# Editing a minibinder against GMP synthase-glutamine amidotransferase

The target was GMP synthase-glutamine amidotransferase from the Bacteroidota/Chlorobiota group.

Target sequence: MKVALLVCDHVAVQFAEKHGDYPFMFDQLLPELKLEPWFVCDESFPAIADYDAFVCTGSKASVYDDIAWIHQLKAFTKEIYDSGKKFVGVCFGHQMMGEALGGKVERADVGYLIGVHQFVIKEKPAWMGEVPDSYNILMLCQDQVMKLPPNSRVLASSPDCPVGMFTVGDTFLGIQGHPEFSWEYDREVFESRVERIGREKVERAVESLNVEPDRELLRGWILGFLEEGYDVRKQ

Starting binder sequence: GPEEERRDLFRMFLSLFFYYARKAEEEGRDLTDEEIFELAAEHLEETMGLTSEEEKRRLRRILRELHEEYLRNRPYYRQ

The two are predicted to dock like this:
């Protein structure tokens, strides 16, 4: 399976030397996929025909920003959907598939979601296998999907993030949290933003890191989703 | 403009340099910085669609300048 990684941002230079940029983080999460990075935030896009599937990263940008690469990515995401090829969106990528396919993304009234959050699983498609009733995941976001595209299913929710994981049709999967982050990286980022986020919320987020995020569970779901119905003989 | 294009190129290059460096470390490969540079440069040449040797040489010259500048300024960026 040949998978393009649609890179939508860069980790700040002071963190990238220690933690890597998005290509490294996703390679650590999904080493089986041999992801090929494409910096769409720098207007570098793959040909859809060259890849079996796509994984789309987070970003500090908002999907509703009037910026050329975001308009390009929105159109590209719709083309992937129309092609019938699979797409997994993480954070910004989750929001991008929502916006591109007829939904709506907005700044959430609850503000920043940071640290470890628990989501209740609402639906258990076959590619998930046997799963617990809930999972824990690292968060770093301000925007959320407020209106779902047609043919959407919400797979997981929380009170502060009702669309925590969703599908569009059979080929698109969105995850609002960050399975690719380490807890160390997440903490360094949100602590660097205490003036924007607020000290009380940052302190609660630090305390939440005592709960282990379910990285291996999320990794298995992403692989299961991408591998469902994939036929290596068609290559 | 030219300054924006140079900054974008540098961000992509550093991202790939660290990606290949850590991937090699993970696989137990003992690659030199020059070998990692070559992997990152080849990646960019391919994804940017560069086919002529002149374009590839120009890209690599720019990348070497940016990488050397980054290495000289590392202590200042960490302070």
């Amino acid at each position: 399976m040949k998978v393009a990684l649609l890179v939508c941002d860069h980790v700040a230079v002071q963190f990238a030397e220690k933690h890597g940029d998005y290509p490294f983080m996703f390679d650590q999460l999904l080493p089986e996929l041999k992801l090929e990075p494409w910096f769409v935030c720098d207007e570098s896009f793959p040909a859809i025909a060259d890849y079996d599937a796509f994984v789309c990263t987070g970003s500090k940008a908002s999907v509703y920003d009037d910026i050329a690469w975001i308009h390009q990515l929105k159109a590209f995401t719709k083309e992937i959907y129309d092609s019938g090829k699979k797409f997994v969106g993480v954070c910004f990528g989750h929001q991008m598939m929502g916006e591109a396919l007829g939904g709506k993304v907005e700044r959430a009234d609850v503000g920043y979601l940071i640290g470890v959050h628990q989501f209740v699983i609402k639906e258990k498609p076959a590619w998930m296998g046997e799963v617990p009733d809930s999972y824990n995941i690292l968060m770093l976001c301000q925007d959320q999907v407020m209106k779902l595209p047609p043919n959407s299913r919400v797979l997981a929710s929380s009170p502060d993030c009702p669309v925590g994981m969703f599908t569009v049709g059979d080929t698109f999967l969105g995850i609002q949290g960050h399975p690719e982050f380490s807890w160390e990286y997440d903490r360094e980022v949100f602590e660097s933003r205490v003036e924007r986020i607020g000290r009380e919320k940052v302190e609660r987020a630090v305390e939440s890191l005592n709960v282990e995020p379910d990285r291996e569970l999320l990794r298995g779901w992403i692989l299961g989703f991408l591998e469902e119905g994939y036929d290596v003989r068609k290559q | 403009g030219p300054e924006e294009e140079r900054r974008d190129l540098f961000r992509m290059f550093l991202s790939l340099f660290f990606y290949y460096a850590r991937k090699a470390e993970e696989e137990g490969r003992d690659l030199t910085d020059e070998e990692i540079f070559e992997l990152a440069a080849e990646h960019l040449e391919e994804t940017m669609g560069l086919t002529s040797e002149e374009e590839k040489r120009r890209l690599r010259r720019i990348l070497r300048e940016l990488h050397e500048e980054y290495l000289r300024n590392r202590p200042y960026y960490r302070q």

All structures and outcomes here were predicted by computer, and none has been confirmed by experiment.

## Met12His

The first variant put histidine in place of Met12, which sat on the binder's first helix against the target's Phe39 and Asp42. It ranked worse, so the starting sequence remained the working design. The variant could not be placed reliably on the target, leaving its contacts unknown. A rigid ring may have fitted this spot less well than methionine's flexible chain.

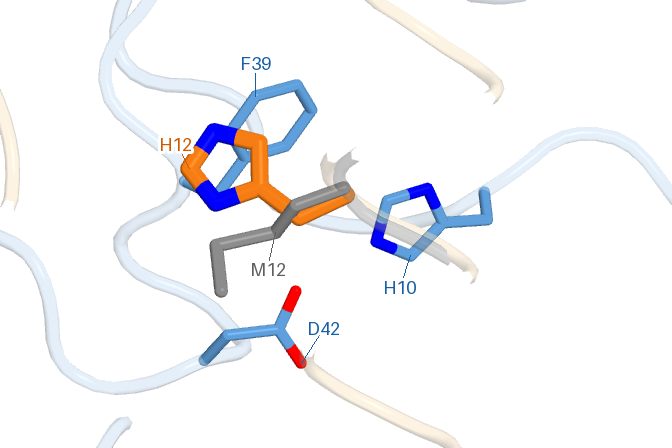
Met12His overlaid on the earlier pose, with the old side chain gray, the new one orange, and target residues His10, Phe39 and Asp42 blue. Throughout, dashed lines are the polar contacts of just the one model drawn; the text follows the consensus of the predictions, so the two can differ.

## Asp8Lys

Asp8Lys reversed a charge on the binder's first helix, where aspartate lay against the target's equally negative Asp42. The modelled interface improved greatly, and this variant became the working design. Lysine still touched Asp42 and formed a salt bridge with the target's Glu43. Binder Arg22 and Tyr77 also gained contact with target His19 and Val13, respectively. Turning repulsion into attraction at this acidic loop was the likely benefit.

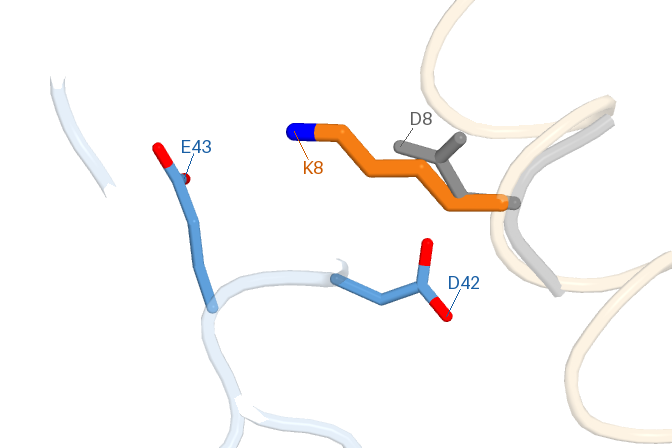
Asp8Lys beside the target's Asp42 and Glu43.

## Met12Glu and Leu14Phe

This variant paired Met12Glu, at the contact with the target's Phe39 and Asp42, with Leu14Phe, where leucine touched the target's Val13. It ranked far worse. Glutamate kept methionine's neighbors but brought negative charge close to Asp42, while phenylalanine found no consistent partner. The binder's Lys8 also lost its salt bridge. Repulsion plausibly contributed, though the effects of the two edits could not be separated.

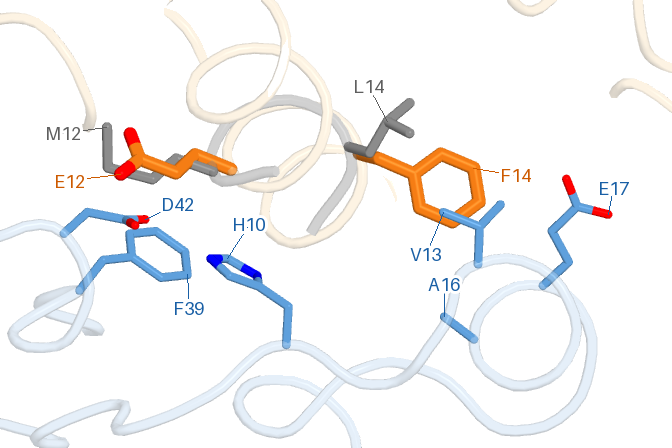
Met12Glu and Leu14Phe, with target residues including Val13, Phe39 and Asp42.

## Glu26Arg

Farther along the binder's first helix, Glu26 hydrogen-bonded to the target's Gln28 while sitting near its negative Asp27. Changing it to arginine left the ranking about level, and the edit was not kept. Arginine traded the hydrogen bond for a salt bridge with Asp27. Losses elsewhere may have offset that gain, as binder Tyr19 and Lys23 stopped resting against target Phe24 and Asp27, respectively.

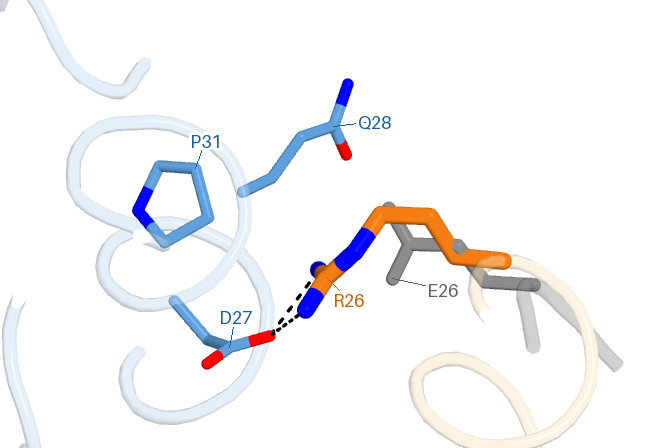
Glu26Arg near the target's Asp27, Gln28 and Pro31.

## Tyr70Ala

Tyr70Ala trimmed a side chain on the binder's third helix that hydrogen-bonded to the target's Glu17. The modelled interface deteriorated. Alanine made no lasting contact, and the binder's Arg78 lost its own salt bridge to Glu17. The tyrosine probably helped support a polar network around that acid.

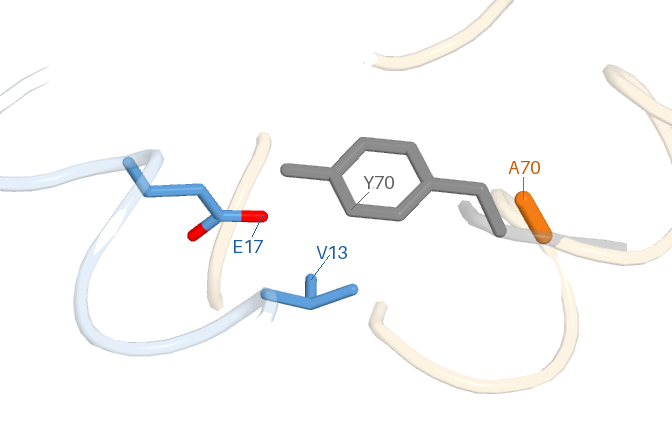
Tyr70Ala with the target's Val13 and Glu17.

## Phe18Lys and His43Phe

Phe18Lys replaced a first-helix ring lying against the target's Ala16 and Glu17. Alongside it, His43Phe changed a second-helix residue that touched the target's Pro37 and hydrogen-bonded to its backbone. Together they ranked far worse, and the predicted arrangement was too uncertain to interpret. Lysine lacks a flat packing surface and phenylalanine's side chain cannot make that hydrogen bond, so either edit could have hurt.

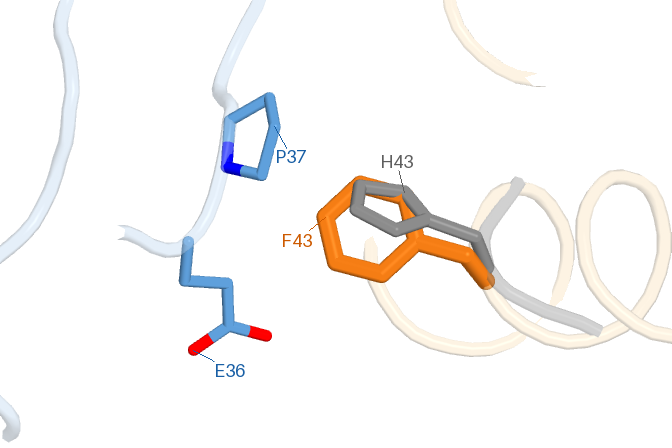
His43Phe superimposed on the earlier pose, beside the target's Glu36 and Pro37.

## Arg11Leu

On the binder's first helix, Arg11 leaned on the target's His10 and formed a salt bridge with its Asp42. With leucine there, the design ranked worse. The His10 contact survived, but the salt bridge disappeared, as did the one between binder Lys8 and target Glu43. This again suggested that the acidic loop favored positive partners.

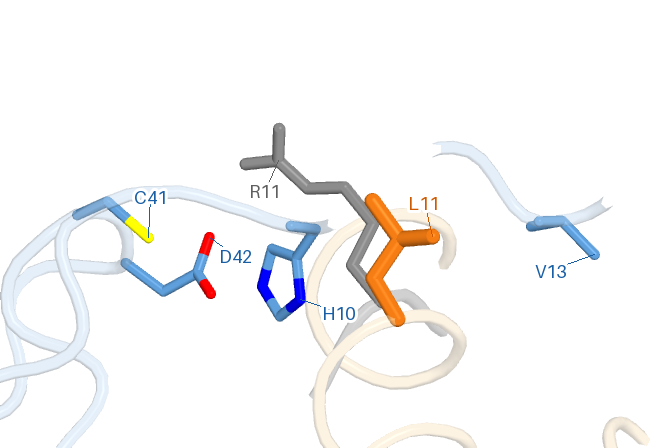
Arg11Leu among the target's His10, Val13, Cys41 and Asp42.

## Arg22Val

Arg22Val shortened a first-helix residue that hydrogen-bonded to the backbone of the target's Lys18 and touched its His19 and Phe24. The modelled interface deteriorated sharply. Valine reached only Phe24, and binder Lys23 no longer packed against target Asp27. Its short reach may have been costly, along with branching next to the backbone, which tends to suit helices poorly.

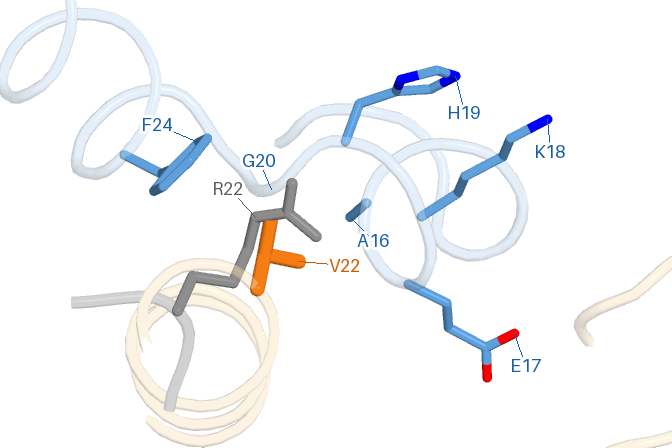
Arg22Val facing target residues including Lys18, His19 and Phe24.

## Met12Phe and Arg78Met

Met12Phe introduced a ring where methionine met the target's Phe39 and Asp42, while Arg78Met replaced a third-helix salt-bridge partner of the target's Glu17. The pair ranked far worse, with no dependable placement of the binder. Crowding at position 12 and lost attraction at position 78 were both possible causes.

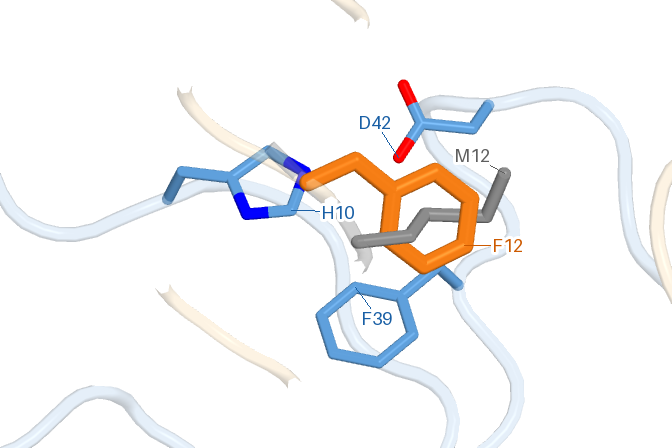
Met12Phe from the paired variant, with the target's His10, Phe39 and Asp42.

## Met12Phe

Next came Met12Phe alone, altering the same contact with the target's Phe39 and Asp42 while keeping the binder's Arg78. This also ranked far worse, and the binder's position was again uncertain. Phenylalanine was therefore enough to cause a large setback, perhaps because it was too bulky and rigid. The effect of Arg78Met remained unknown.

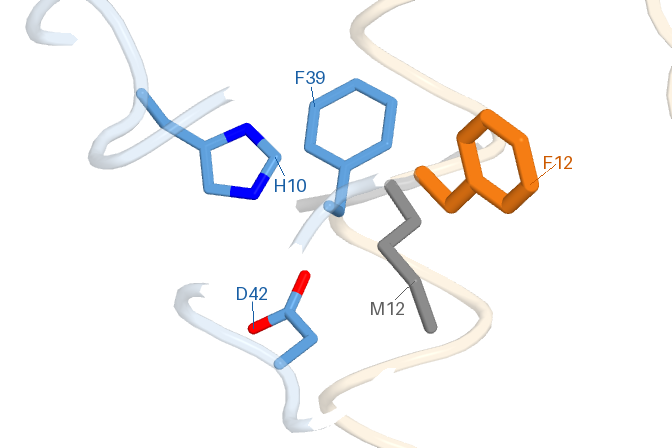
Met12Phe alone, near the target's His10, Phe39 and Asp42.

## Ser15Tyr

Ser15Tyr enlarged a small residue in the middle of the binder's first helix, which nestled against the target's Asp21 and Phe39 and hydrogen-bonded to the aspartate. A large deterioration of the modelled interface followed. No trustworthy arrangement emerged, but tyrosine probably needed more room than the site offered and held its hydroxyl too far out to substitute for serine's.

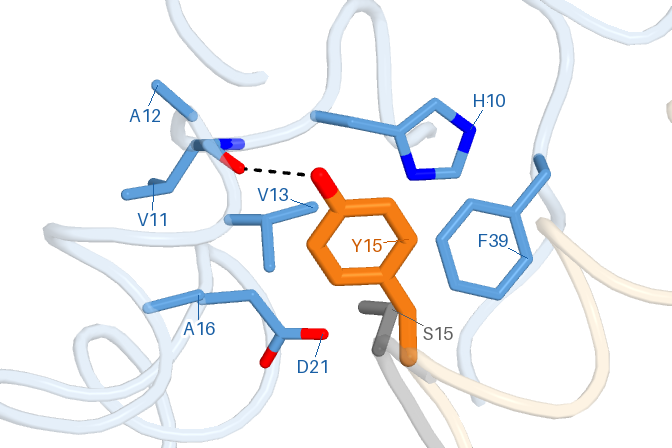
Ser15Tyr surrounded by target residues including Ala16, Asp21 and Phe39.

## Phe18Arg

The binder's Phe18 rested on the target's Ala16 and Glu17, and Phe18Arg placed a positive charge there. The variant ranked far worse. Arginine did touch Ala16 and form a salt bridge with Glu17, but binder Tyr19 lost contact with target Phe24, as did binder Arg22 with target His19. The ring's packing was apparently worth more than the added charge pair.

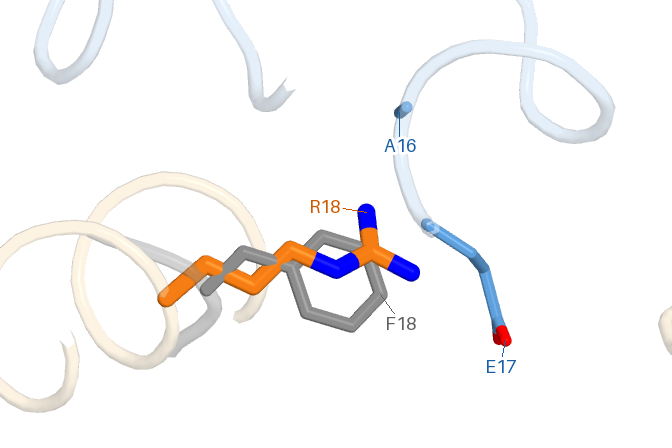
Phe18Arg beside the target's Ala16 and Glu17.

## Arg22Trp

Arg22Trp put a large aromatic group where arginine had contacted the target's Lys18 backbone, His19 and Phe24. The modelled interface deteriorated, though less than with valine. Tryptophan lay against the target's Glu17, Gly20 and Phe24 without making the backbone hydrogen bond. Its broad surface may have compensated only partly for the contacts it gave up.

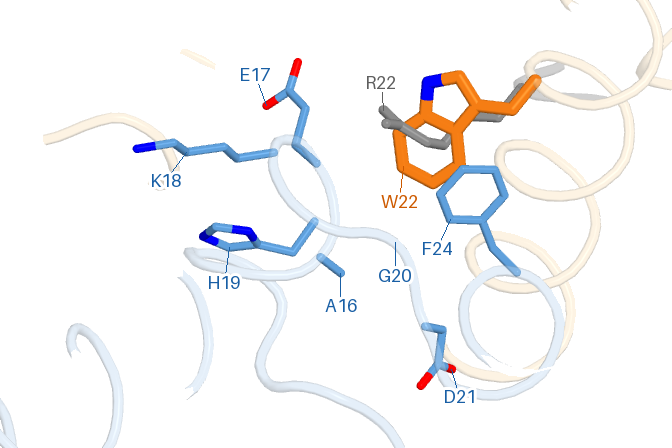
Arg22Trp with target residues including Glu17, Gly20 and Phe24.

## Met12Ile and His43Ile

Isoleucine replaced both the binder's Met12, next to target Phe39 and Asp42, and its His43, hydrogen-bonded to the backbone of target Pro37. This combination ranked far worse. Ile12 retained methionine's partners, whereas Ile43 had no persistent contact, and binder Lys8 lost its salt bridge. Losing the histidine's hold was a plausible cause, but branching at position 12 could also have mattered.

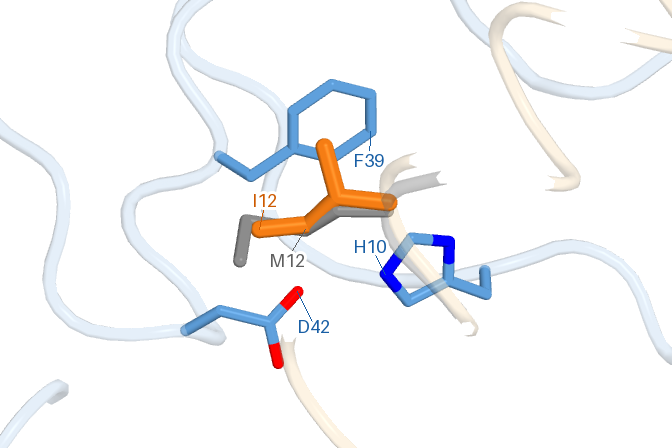
Met12Ile next to the target's His10, Phe39 and Asp42.

## Met12Gln

Met12Gln set a neutral, polar side chain at methionine's contact with the target's Phe39 and Asp42. The modelled interface held about steady, and the working design kept methionine. Glutamine touched the same residues, while binder Arg11 exchanged its salt bridge with Asp42 for a hydrogen bond to the target's Val11 backbone and contact with Val13. A flexible, uncharged chain of similar length seemed sufficient here.

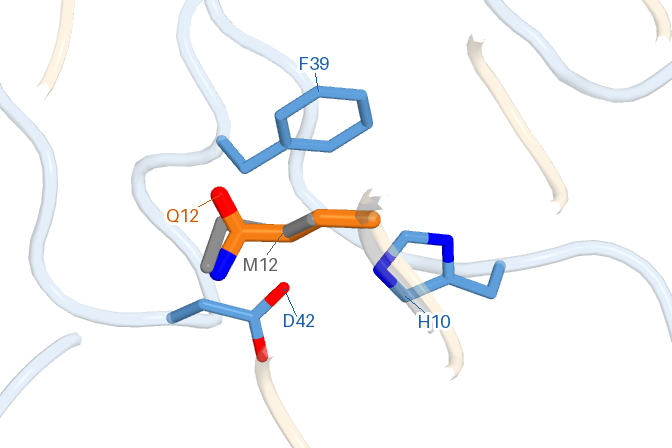
Met12Gln with the target's His10, Phe39 and Asp42.

## Arg22Leu and Glu46Arg

Arg22Leu replaced the arginine that met the target's Lys18 backbone, His19 and Phe24. On the binder's second helix, Glu46Arg reversed a negative charge near the target's Glu36. The variant ranked better, and both edits entered the working design.

Leucine kept only the Phe24 contact, binder Lys23 also settled against that ring, and Arg46 formed a salt bridge with Glu36. Relief of repulsion may have helped, and leucine suits a helix better than valine while being less bulky than tryptophan. Neither edit was tested alone, however, so the gain belonged to the pair.

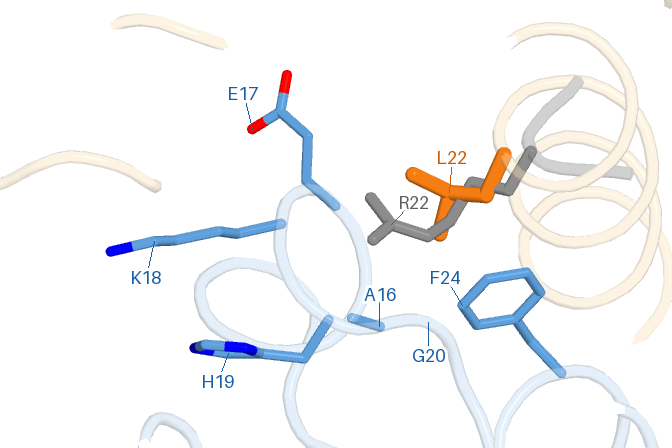
Arg22Leu opposite target residues including Lys18, His19 and Phe24.

## Arg46Met and Tyr77Phe

Arg46Met removed the charge paired with the target's Glu36, and Tyr77Phe took the hydroxyl off a third-helix ring touching the target's Val13. The ranking was essentially unchanged, and neither edit was carried forward. Methionine packed against the target's Glu36 and Trp38, while phenylalanine stayed on Val13. Packing may have stood in for the salt bridge, although opposing effects of the two edits could not be excluded.

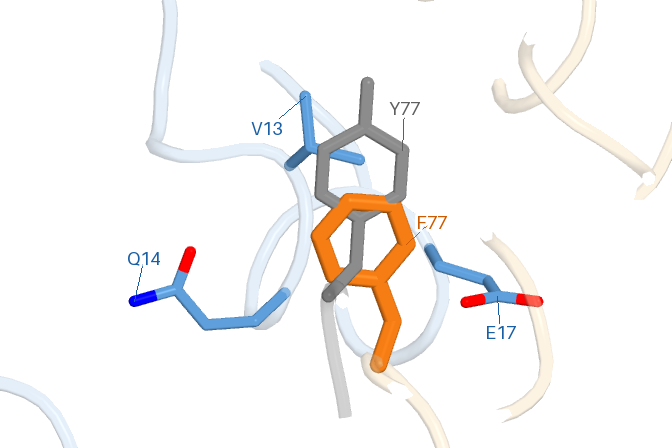
Tyr77Phe near the target's Val13, Gln14 and Glu17.

## Asp8Lys, Arg22Leu and Glu46Arg together

The best design overall carried Asp8Lys, Arg22Leu and Glu46Arg. It ranked far better than the start, and its interface was predicted with confidence.

Final binder sequence: GPEEERRKLFRMFLSLFFYYALKAEEEGRDLTDEEIFELAAEHLERTMGLTSEEEKRRLRRILRELHEEYLRNRPYYRQ

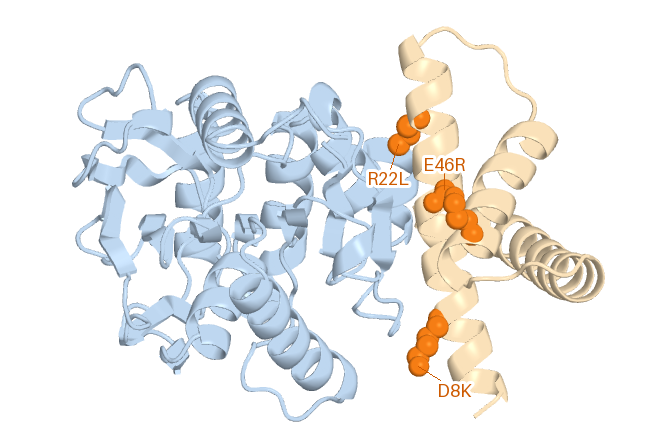
The whole final complex, with the target pale blue, the binder pale orange, and side chains that differ from the start as orange spheres.

## What this target wants from a binder

The predictions favored a first helix that carried most of the interface, with closely fitting side chains at its center. Binder position 12 suited methionine or glutamine against target Phe39, while rings fared poorly. Position 15 favored small serine, bonded to target Asp21, over tyrosine. Position 18 favored phenylalanine against target Ala16 and Glu17, even over a salt-bridging arginine. The binder's Tyr19 covered target Pro23, Phe24 and Asp27 but was never varied. At binder position 22, the preferred designs held arginine, or leucine accompanied by Glu46Arg, rather than valine or tryptophan.

Around that center, the predictions favored positive side chains at binder positions 8 and 11, facing target Asp42 and Glu43. Near target Glu36, the better designs had arginine or methionine rather than glutamate at binder position 46, though that evidence came only from paired edits. Matching charges did not always help, as Glu26Arg showed.

The predictions also favored keeping binder Tyr70, which joined Arg74 and Arg78 around target Glu17, and possibly binder His43, bonded to the backbone of target Pro37. They argued for avoiding acids beside the target's Asp42, bulky rings at binder positions 12 and 15, and the loss of aromatic packing at binder position 18.